The target is a lipocalin-like domain-containing protein from Prevotellaceae.

Target sequence: MKRLLYIIIGVTLLLASCGTEDSDNGNLDGFWQMTSSPGITWAFQGRILELRDVKKVHQDIVMSFTREGDKLMLSDPYRVDRDSDDVALQNADLLIPYGISDTTTEFYISELTSSRMVLDNSASHLEFRKY

Starting minibinder sequence: MKKYNAKISLKYKDGEEIPAQFFDKNGNKYIFAGKFDSAYIPLYDENGKKAPSIEIPFEKFEKIVEEYKKEVEGKDLSSEELSQKFAELVVKSQ

In silico complex, binder last:
Amino acid sequence: MKRLLYIIIGVTLLLASCGTEDSDNGNLDGFWQMTSSPGITWAFQGRILELRDVKKVHQDIVMSFTREGDKLMLSDPYRVDRDSDDVALQNADLLIPYGISDTTTEFYISELTSSRMVLDNSASHLEFRKY
Amino acid sequence: MKKYNAKISLKYKDGEEIPAQFFDKNGNKYIFAGKFDSAYIPLYDENGKKAPSIEIPFEKFEKIVEEYKKEVEGKDLSSEELSQKFAELVVKSQ
Repeated sequence: MKRLLYIIIGVTLLLASCGTEDSDNGNLDGFWQMTSSPGITWAFQGRILELRDVKKVHQDIVMSFTREGDKLMLSDPYRVDRDSDDVALQNADLLIPYGISDTTTEFYISELTSSRMVLDNSASHLEFRKY
Repeated sequence: MKKYNAKISLKYKDGEEIPAQFFDKNGNKYIFAGKFDSAYIPLYDENGKKAPSIEIPFEKFEKIVEEYKKEVEGKDLSSEELSQKFAELVVKSQ
């Protein structure tokens, strides 16, 4: 309970600025909660996507991403390892709980606002709310 | 010169962590609040490969965040450039 409150405080940021949509990632950057599995979060920043499970059932994953308009390409998944180098994933088994079906996966960004993201491809329909 | 992207995990005294991020061309004034013990800052190269991570006391992290905000204020930097600038300041502080 206390930790959950700090997470909300630690991530709840006020951007009191007109015209702050200048980031090349746009509204994509930030922390996203998957609505179908609320413990699952996707966090975009720079070129790194971080996949976490707040219930700590699934291992932390990092991936590279690129965005070109409404196309989101994910690649190069690693399982996070604090004691050594991260371990490159050779298959998508660890990605499935996060809604990702392959080690290189393309999504279409069907909706992206300051509070909502919808990603679609032939395998998946994923809906997110921004923290 | 090699550039890194940074992620941020804020750690409590007992070692529990929460993620934090730092975005936009004006800096995120409110990316964290509360009482933390340290910040764990993994760095990633341009291919997404992890470099040696950095852990610093929270007070030092706060000073780096203040410096970062001043350096990026008024600049039109991409999300990746903002992350790289933060990573640069963290590395420089070592």

All structures and outcomes here are computed predictions, not experimental measurements.

## Mutant 1: S79H

Ser79, in the binder's second helix, hydrogen-bonds to target Asp29 and the backbone of Gly46, while its own backbone bonds to target Asp24. Carrying S79H, the binder is predicted to attach less firmly, so the starting design remains the reference. No reliable bound structure emerges, possibly because an imidazole is too large for the serine's site.

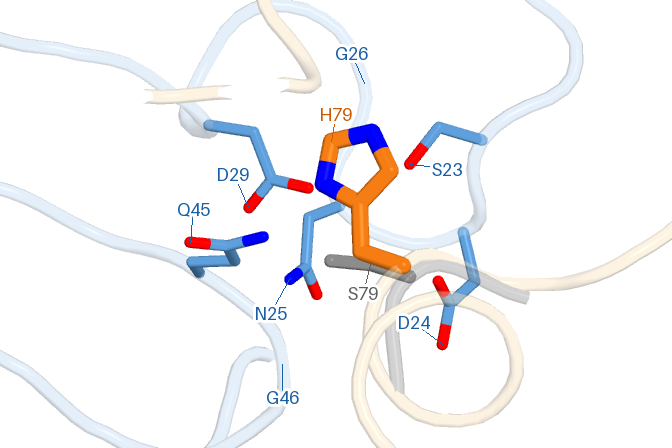
S79H near target Asp24, Asp29 and Gly46, overlaid on the reference pose, with the old side chain gray, the new one orange and target residues blue. Throughout, dashed lines are the polar contacts of just the one model drawn; some don't hold up in repeat predictions, and the text doesn't count them.

## Mutant 2: S79Y

Tyrosine replaces the same serine, moving the hydroxyl to the end of a ring. S79Y renders the modelled binder less sticky toward the target and is discarded. Its placement is uncertain, but so distant a hydroxyl probably cannot reproduce the serine's bonds.

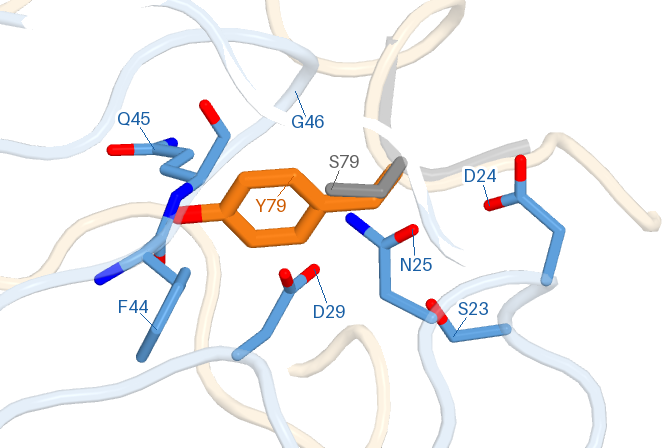
S79Y overlaid on the reference pose, beside target Asp24, Asp29 and Gly46.

## Mutant 3: Y12L

Tyr12, on the binder's first strand, rests against target Arg3. When Y12L is introduced into the reference, predicted binding declines, and tyrosine stays. The new contacts cannot be assigned. Leucine may lack the flat face that suits an arginine's guanidinium group.

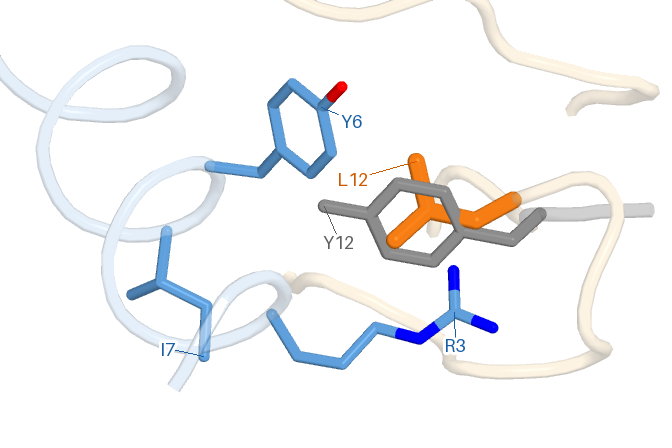
Y12L overlaid on the reference pose, with target Arg3, Tyr6 and Ile7.

## Mutant 4: Q21M

Binder loop residue Gln21 lies against target Gly30, Phe31 and Gln45 and hydrogen-bonds to the backbone of Phe44. With Q21M, computed binding comes out stronger, and this mutant becomes the reference.

Met21 covers the same residues without the hydrogen bond. The binder shifts, and its Lys50 loses a bond to the target's Ser84 backbone. A flexible, nonpolar side chain likely suits the glycine and phenylalanine surface well enough to outweigh these losses.

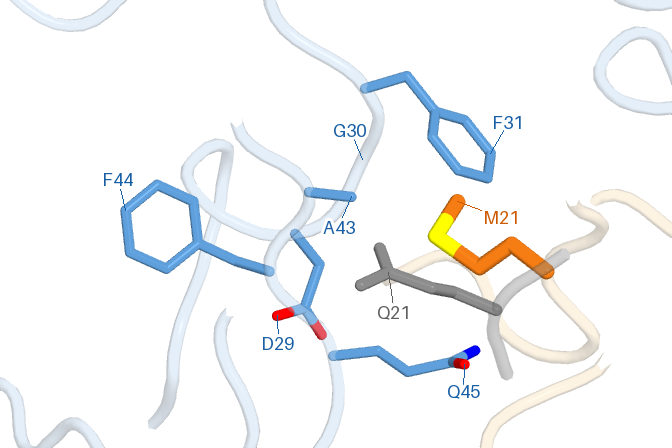
Q21M with target Gly30, Phe31, Phe44 and Gln45.

## Mutant 5: F22E, K49Y, K50Y

In the binder's loops, Phe22 grazes target Gln45, Lys49 leans on target Tyr78, and Lys50 forms a salt bridge with target Asp86. Predicted binding by the F22E, K49Y, K50Y mutant trails far behind the reference, which is kept. The complex is too uncertain to inspect. Tyrosine cannot preserve the salt bridge, but any of the mutations could be responsible.

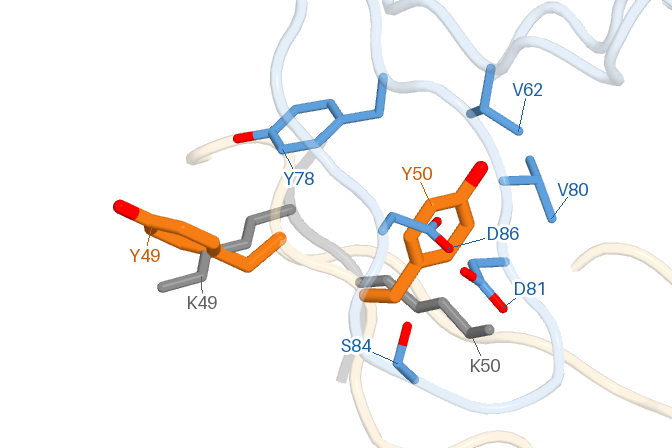
K49Y and K50Y overlaid on the reference pose, near target Tyr78, Asp81 and Asp86.

## Mutant 6: S79E

Binder Ser79 now bonds to target Asn25 as well as Asp24, Asp29 and Gly46. With the reference as the baseline, S79E sharply lowers predicted affinity and is dropped. No dependable pose results. Glutamate plausibly crowds the site while bringing negative charge toward the target's aspartates.

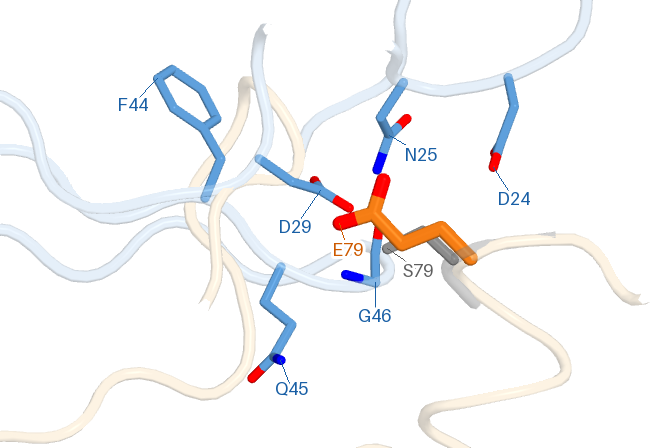
S79E overlaid on the reference pose, among target Asp24, Asn25, Asp29 and Gly46.

## Mutant 7: I18N, F23Y, Y40N

Binder strand residue Ile18 contacts target Leu4 and Ile7, loop residue Phe23 meets target Gln45, and strand residue Tyr40 lies against target Arg82. Carrying I18N, F23Y and Y40N, the binder is expected to attach far less firmly, and the reference stands. Its bound position is unclear. The asparagines may remove useful packing surface, though no mutation is tested alone.

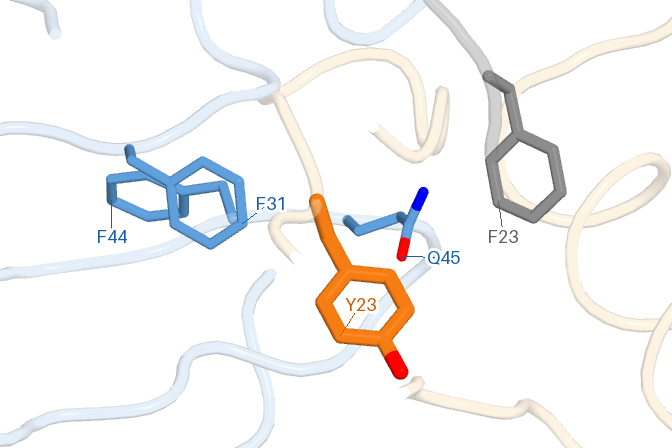
F23Y overlaid on the reference pose, with target Phe31, Phe44 and Gln45.

## Mutant 8: D24N, F32Y, P52L

The binder's Asp24 and Phe32 sit in loops and its Pro52 in the fourth strand, none in steady contact with the target. Together, D24N, F32Y and P52L render the modelled binder far stickier, and all enter the reference.

The new residues also lack steady target contacts. The binder repositions: the Phe22 backbone bonds to target Gln45, Lys50 regains target Ser84, and Phe23 leaves target Gln45. The benefit is presumably indirect, perhaps through the binder's conformation, and cannot be credited to one mutation.

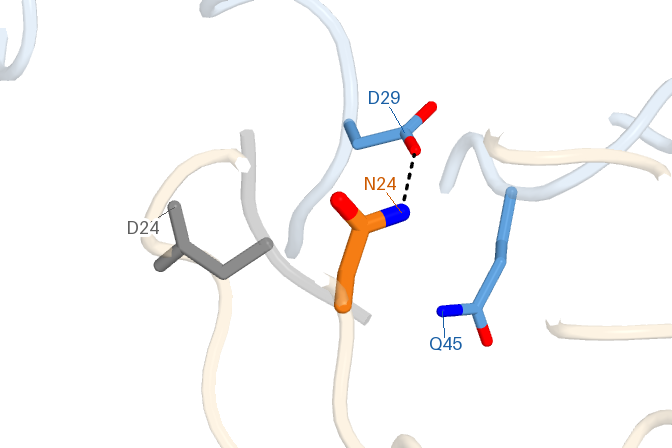
Binder mutation D24N with target Asp29 and Gln45.

## Mutant 9: F22H

Binder Phe22 rests on target Gln45 and bonds to it through its own backbone. When F22H is introduced, predicted binding declines, so phenylalanine stays.

His22 keeps both contacts and adds a hydrogen bond to Gln45. In the shifted pose, binder Lys25 engages target Asp22, while binder Glu80 leaves target Gly46. The added bonds may not compensate for losing a nonpolar ring.

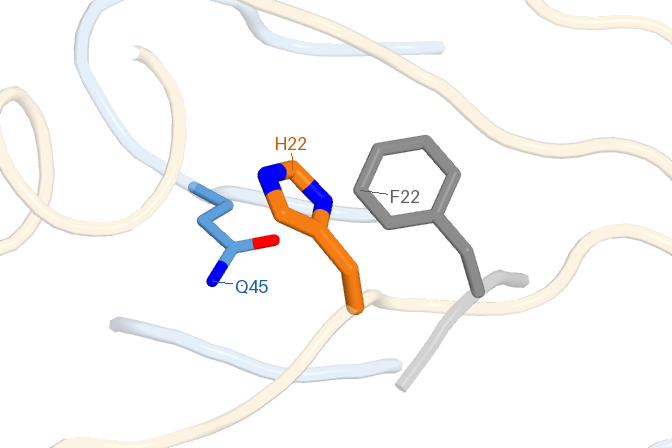
F22H beside target Gln45.

## Mutant 10: P19F, E46A, S79N

Pro19, on the binder's second strand, touches target Phe31 and Arg52. The backbone of binder loop residue Glu46 bonds to target Arg47, and Ser79 holds its hydrogen-bond network. With P19F, E46A and S79N, computed binding comes out far weaker, and none is kept.

Phe19 additionally reaches target Ala43 and Glu50, but Ala46 only brushes Arg47, and Asn79 retains just the bond to target Asp29. The binder moves, and its Asn5 loses target Arg47 and Ile48. Disruption at position 79 is a likely contributor, given the single mutants there.

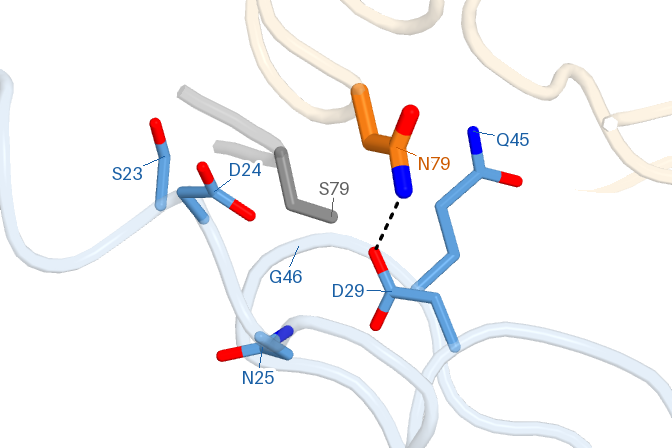
S79N with target Asp24, Asn25, Asp29 and Gly46.

## Mutant 11: A20Q, S79D, E80L

Binder loop residue Ala20 grazes target Phe31, while Glu80, next to the hydrogen-bonding Ser79, lies against target Gly46 and Arg47. Predicted binding by the A20Q, S79D, E80L mutant falls far short of the reference, which stands.

Gln20 gains nothing, and Leu80 merely skims target Asp24. Asp79 loses the serine's bonds, touching target Ser23 and approaching the like-charged Asp29. Binder Asn5 and Lys7 also lose bonds to the target backbone. Repulsion may help displace the binder, but the mutations' effects are inseparable.

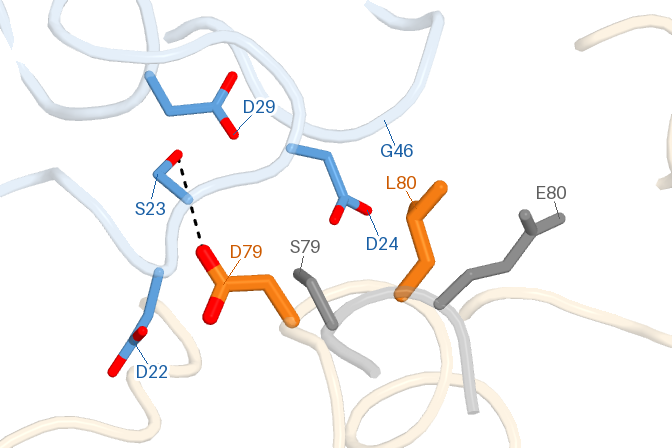
S79D and E80L near target Ser23, Asp24 and Asp29, with the reference overlaid on the new pose.

## Mutant 12: S9H

Ser9, on the binder's first strand, hydrogen-bonds to target Arg52. Relative to the reference, S9H raises predicted affinity and is carried forward. The pose adjusts, with His9 bonding to target Glu50 and lying against Arg52. The imidazole probably helps by offering both a polar nitrogen and a flat packing surface to these neighbouring strand residues.

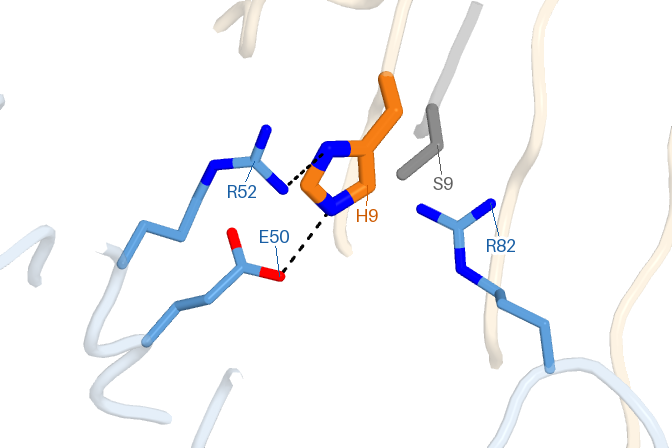
S9H with target Glu50, Arg52 and Arg82.

## Mutant 13: E17D, P19V, N24Y

On the binder's second strand, Glu17 pairs with target Arg82 and Pro19 touches target Phe31; binder Asn24 has no steady partner. Carrying E17D, P19V and N24Y, the binder is predicted to attach far less firmly, and the set is discarded.

In the altered pose, Asp17 forms salt bridges with target Arg52 and Arg82, Val19 meets Phe31 and Arg52, and Tyr24 remains unengaged. These contacts do not explain the loss.

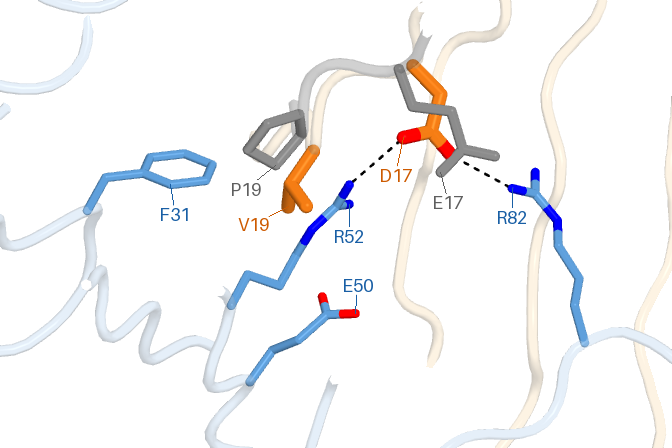
E17D and P19V with target Phe31, Arg52 and Arg82.

## Mutant 14: F22T

In the current reference, binder Phe22 engages target Gln45 through its own backbone alone. F22T renders the modelled binder far less sticky and is dropped. Thr22 keeps that bond and adds another to Gln45 as the pose shifts. The contacts offer no explanation, although the phenyl ring may support the loop's shape.

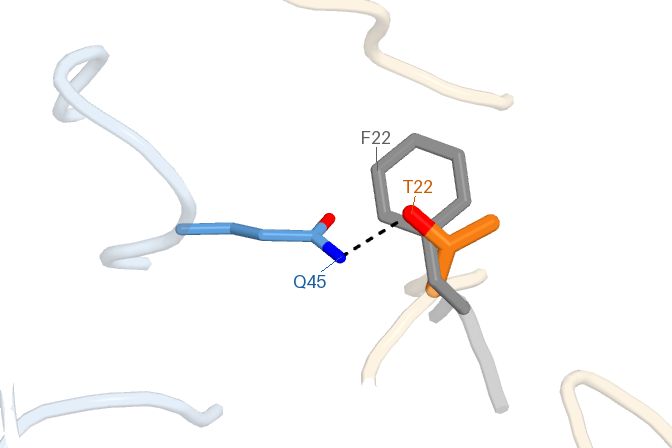
F22T beside target Gln45, with the reference overlaid on the new pose.

## Mutant 15: F22H

Histidine again replaces the Phe22 that bonds to target Gln45, now in a binder containing His9. When F22H is introduced, predicted binding declines steeply, and the reference is unchanged.

His22 scarcely reaches Gln45. The shifted binder gains contacts with target Glu50, Arg52 and Asp86 but loses others with Tyr78, Ser84 and Arg47. This suggests that Phe22 helps position the wider interface.

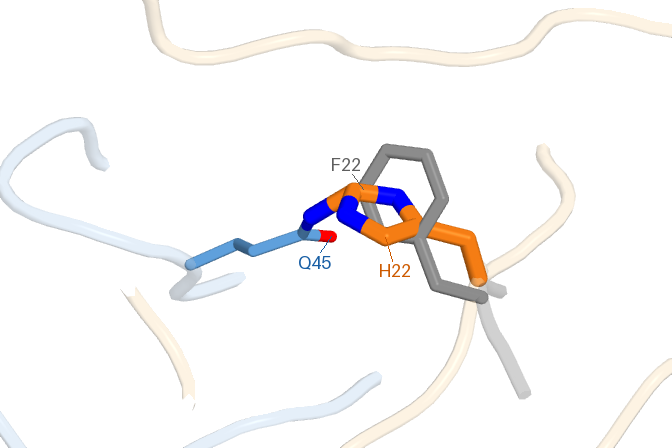
F22H beside target Gln45, with the reference overlaid on the new pose.

## Mutant 16: Y30R

Binder loop residue Tyr30 lightly touches target Leu14. With Y30R, computed binding comes out far weaker, so tyrosine is retained.

Arg30 makes equally slight contact. As the binder shifts, its Glu16 pairs with target Lys56 and its Lys50 loses target Ser84. A charge may be unwelcome beside leucine, but the contacts hardly explain so large a decline.

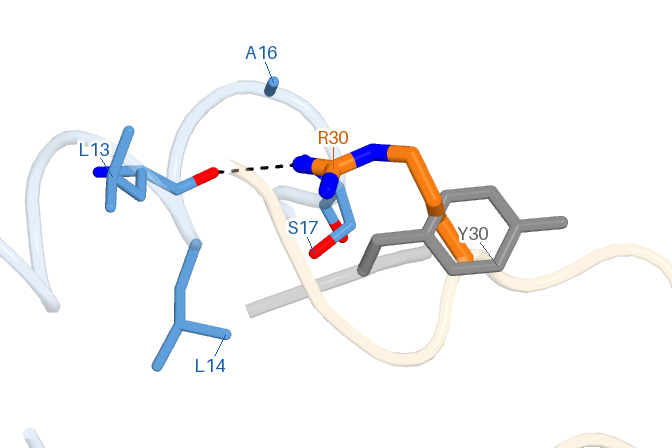
Y30R near target Leu13 and Leu14, with the reference overlaid on the new pose.

## Final design

The best design is mutant 12, which carries S9H, Q21M, D24N, F32Y and P52L. It has a confidently modelled interface and is predicted to bind far better than the start.

Final sequence: MKKYNAKIHLKYKDGEEIPAMFFNKNGNKYIYAGKFDSAYIPLYDENGKKALSIEIPFEKFEKIVEEYKKEVEGKDLSSEELSQKFAELVVKSQ

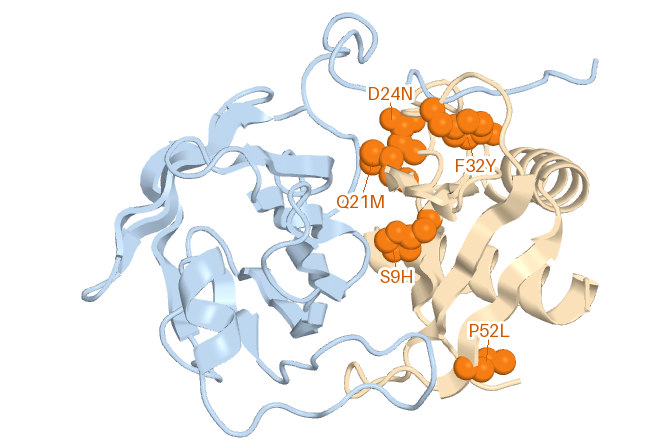
The final complex, with the target pale blue, the binder pale orange and side chains that differ from the start as orange spheres.

Along the target's strands, the predictions favor nonpolar methionine at binder position 21, over target Gly30 and Phe31, and histidine at position 9, against target Glu50 and Arg52. They favor a small serine at 79 for bonding to target Asp24, Asn25, Asp29 and Gly46, and phenylalanine at 22, beside target Gln45. Binder Asn24, Tyr32 and Leu52 are favored as a group despite lacking steady target contacts.

Binder Asn5, Lys7 and Tyr44 also carry the interface around target Ile48, as do Glu17 and Tyr40 at target Arg82 and Lys50 at target Asp86, although none is varied alone.

The predictions disfavor bulk or negative charge at binder position 79, polar replacements at 22, leucine for Tyr12 and arginine for Tyr30. Extra hydrogen bonds or salt bridges are an unreliable guide, since several mutants gain them while predicted binding weakens.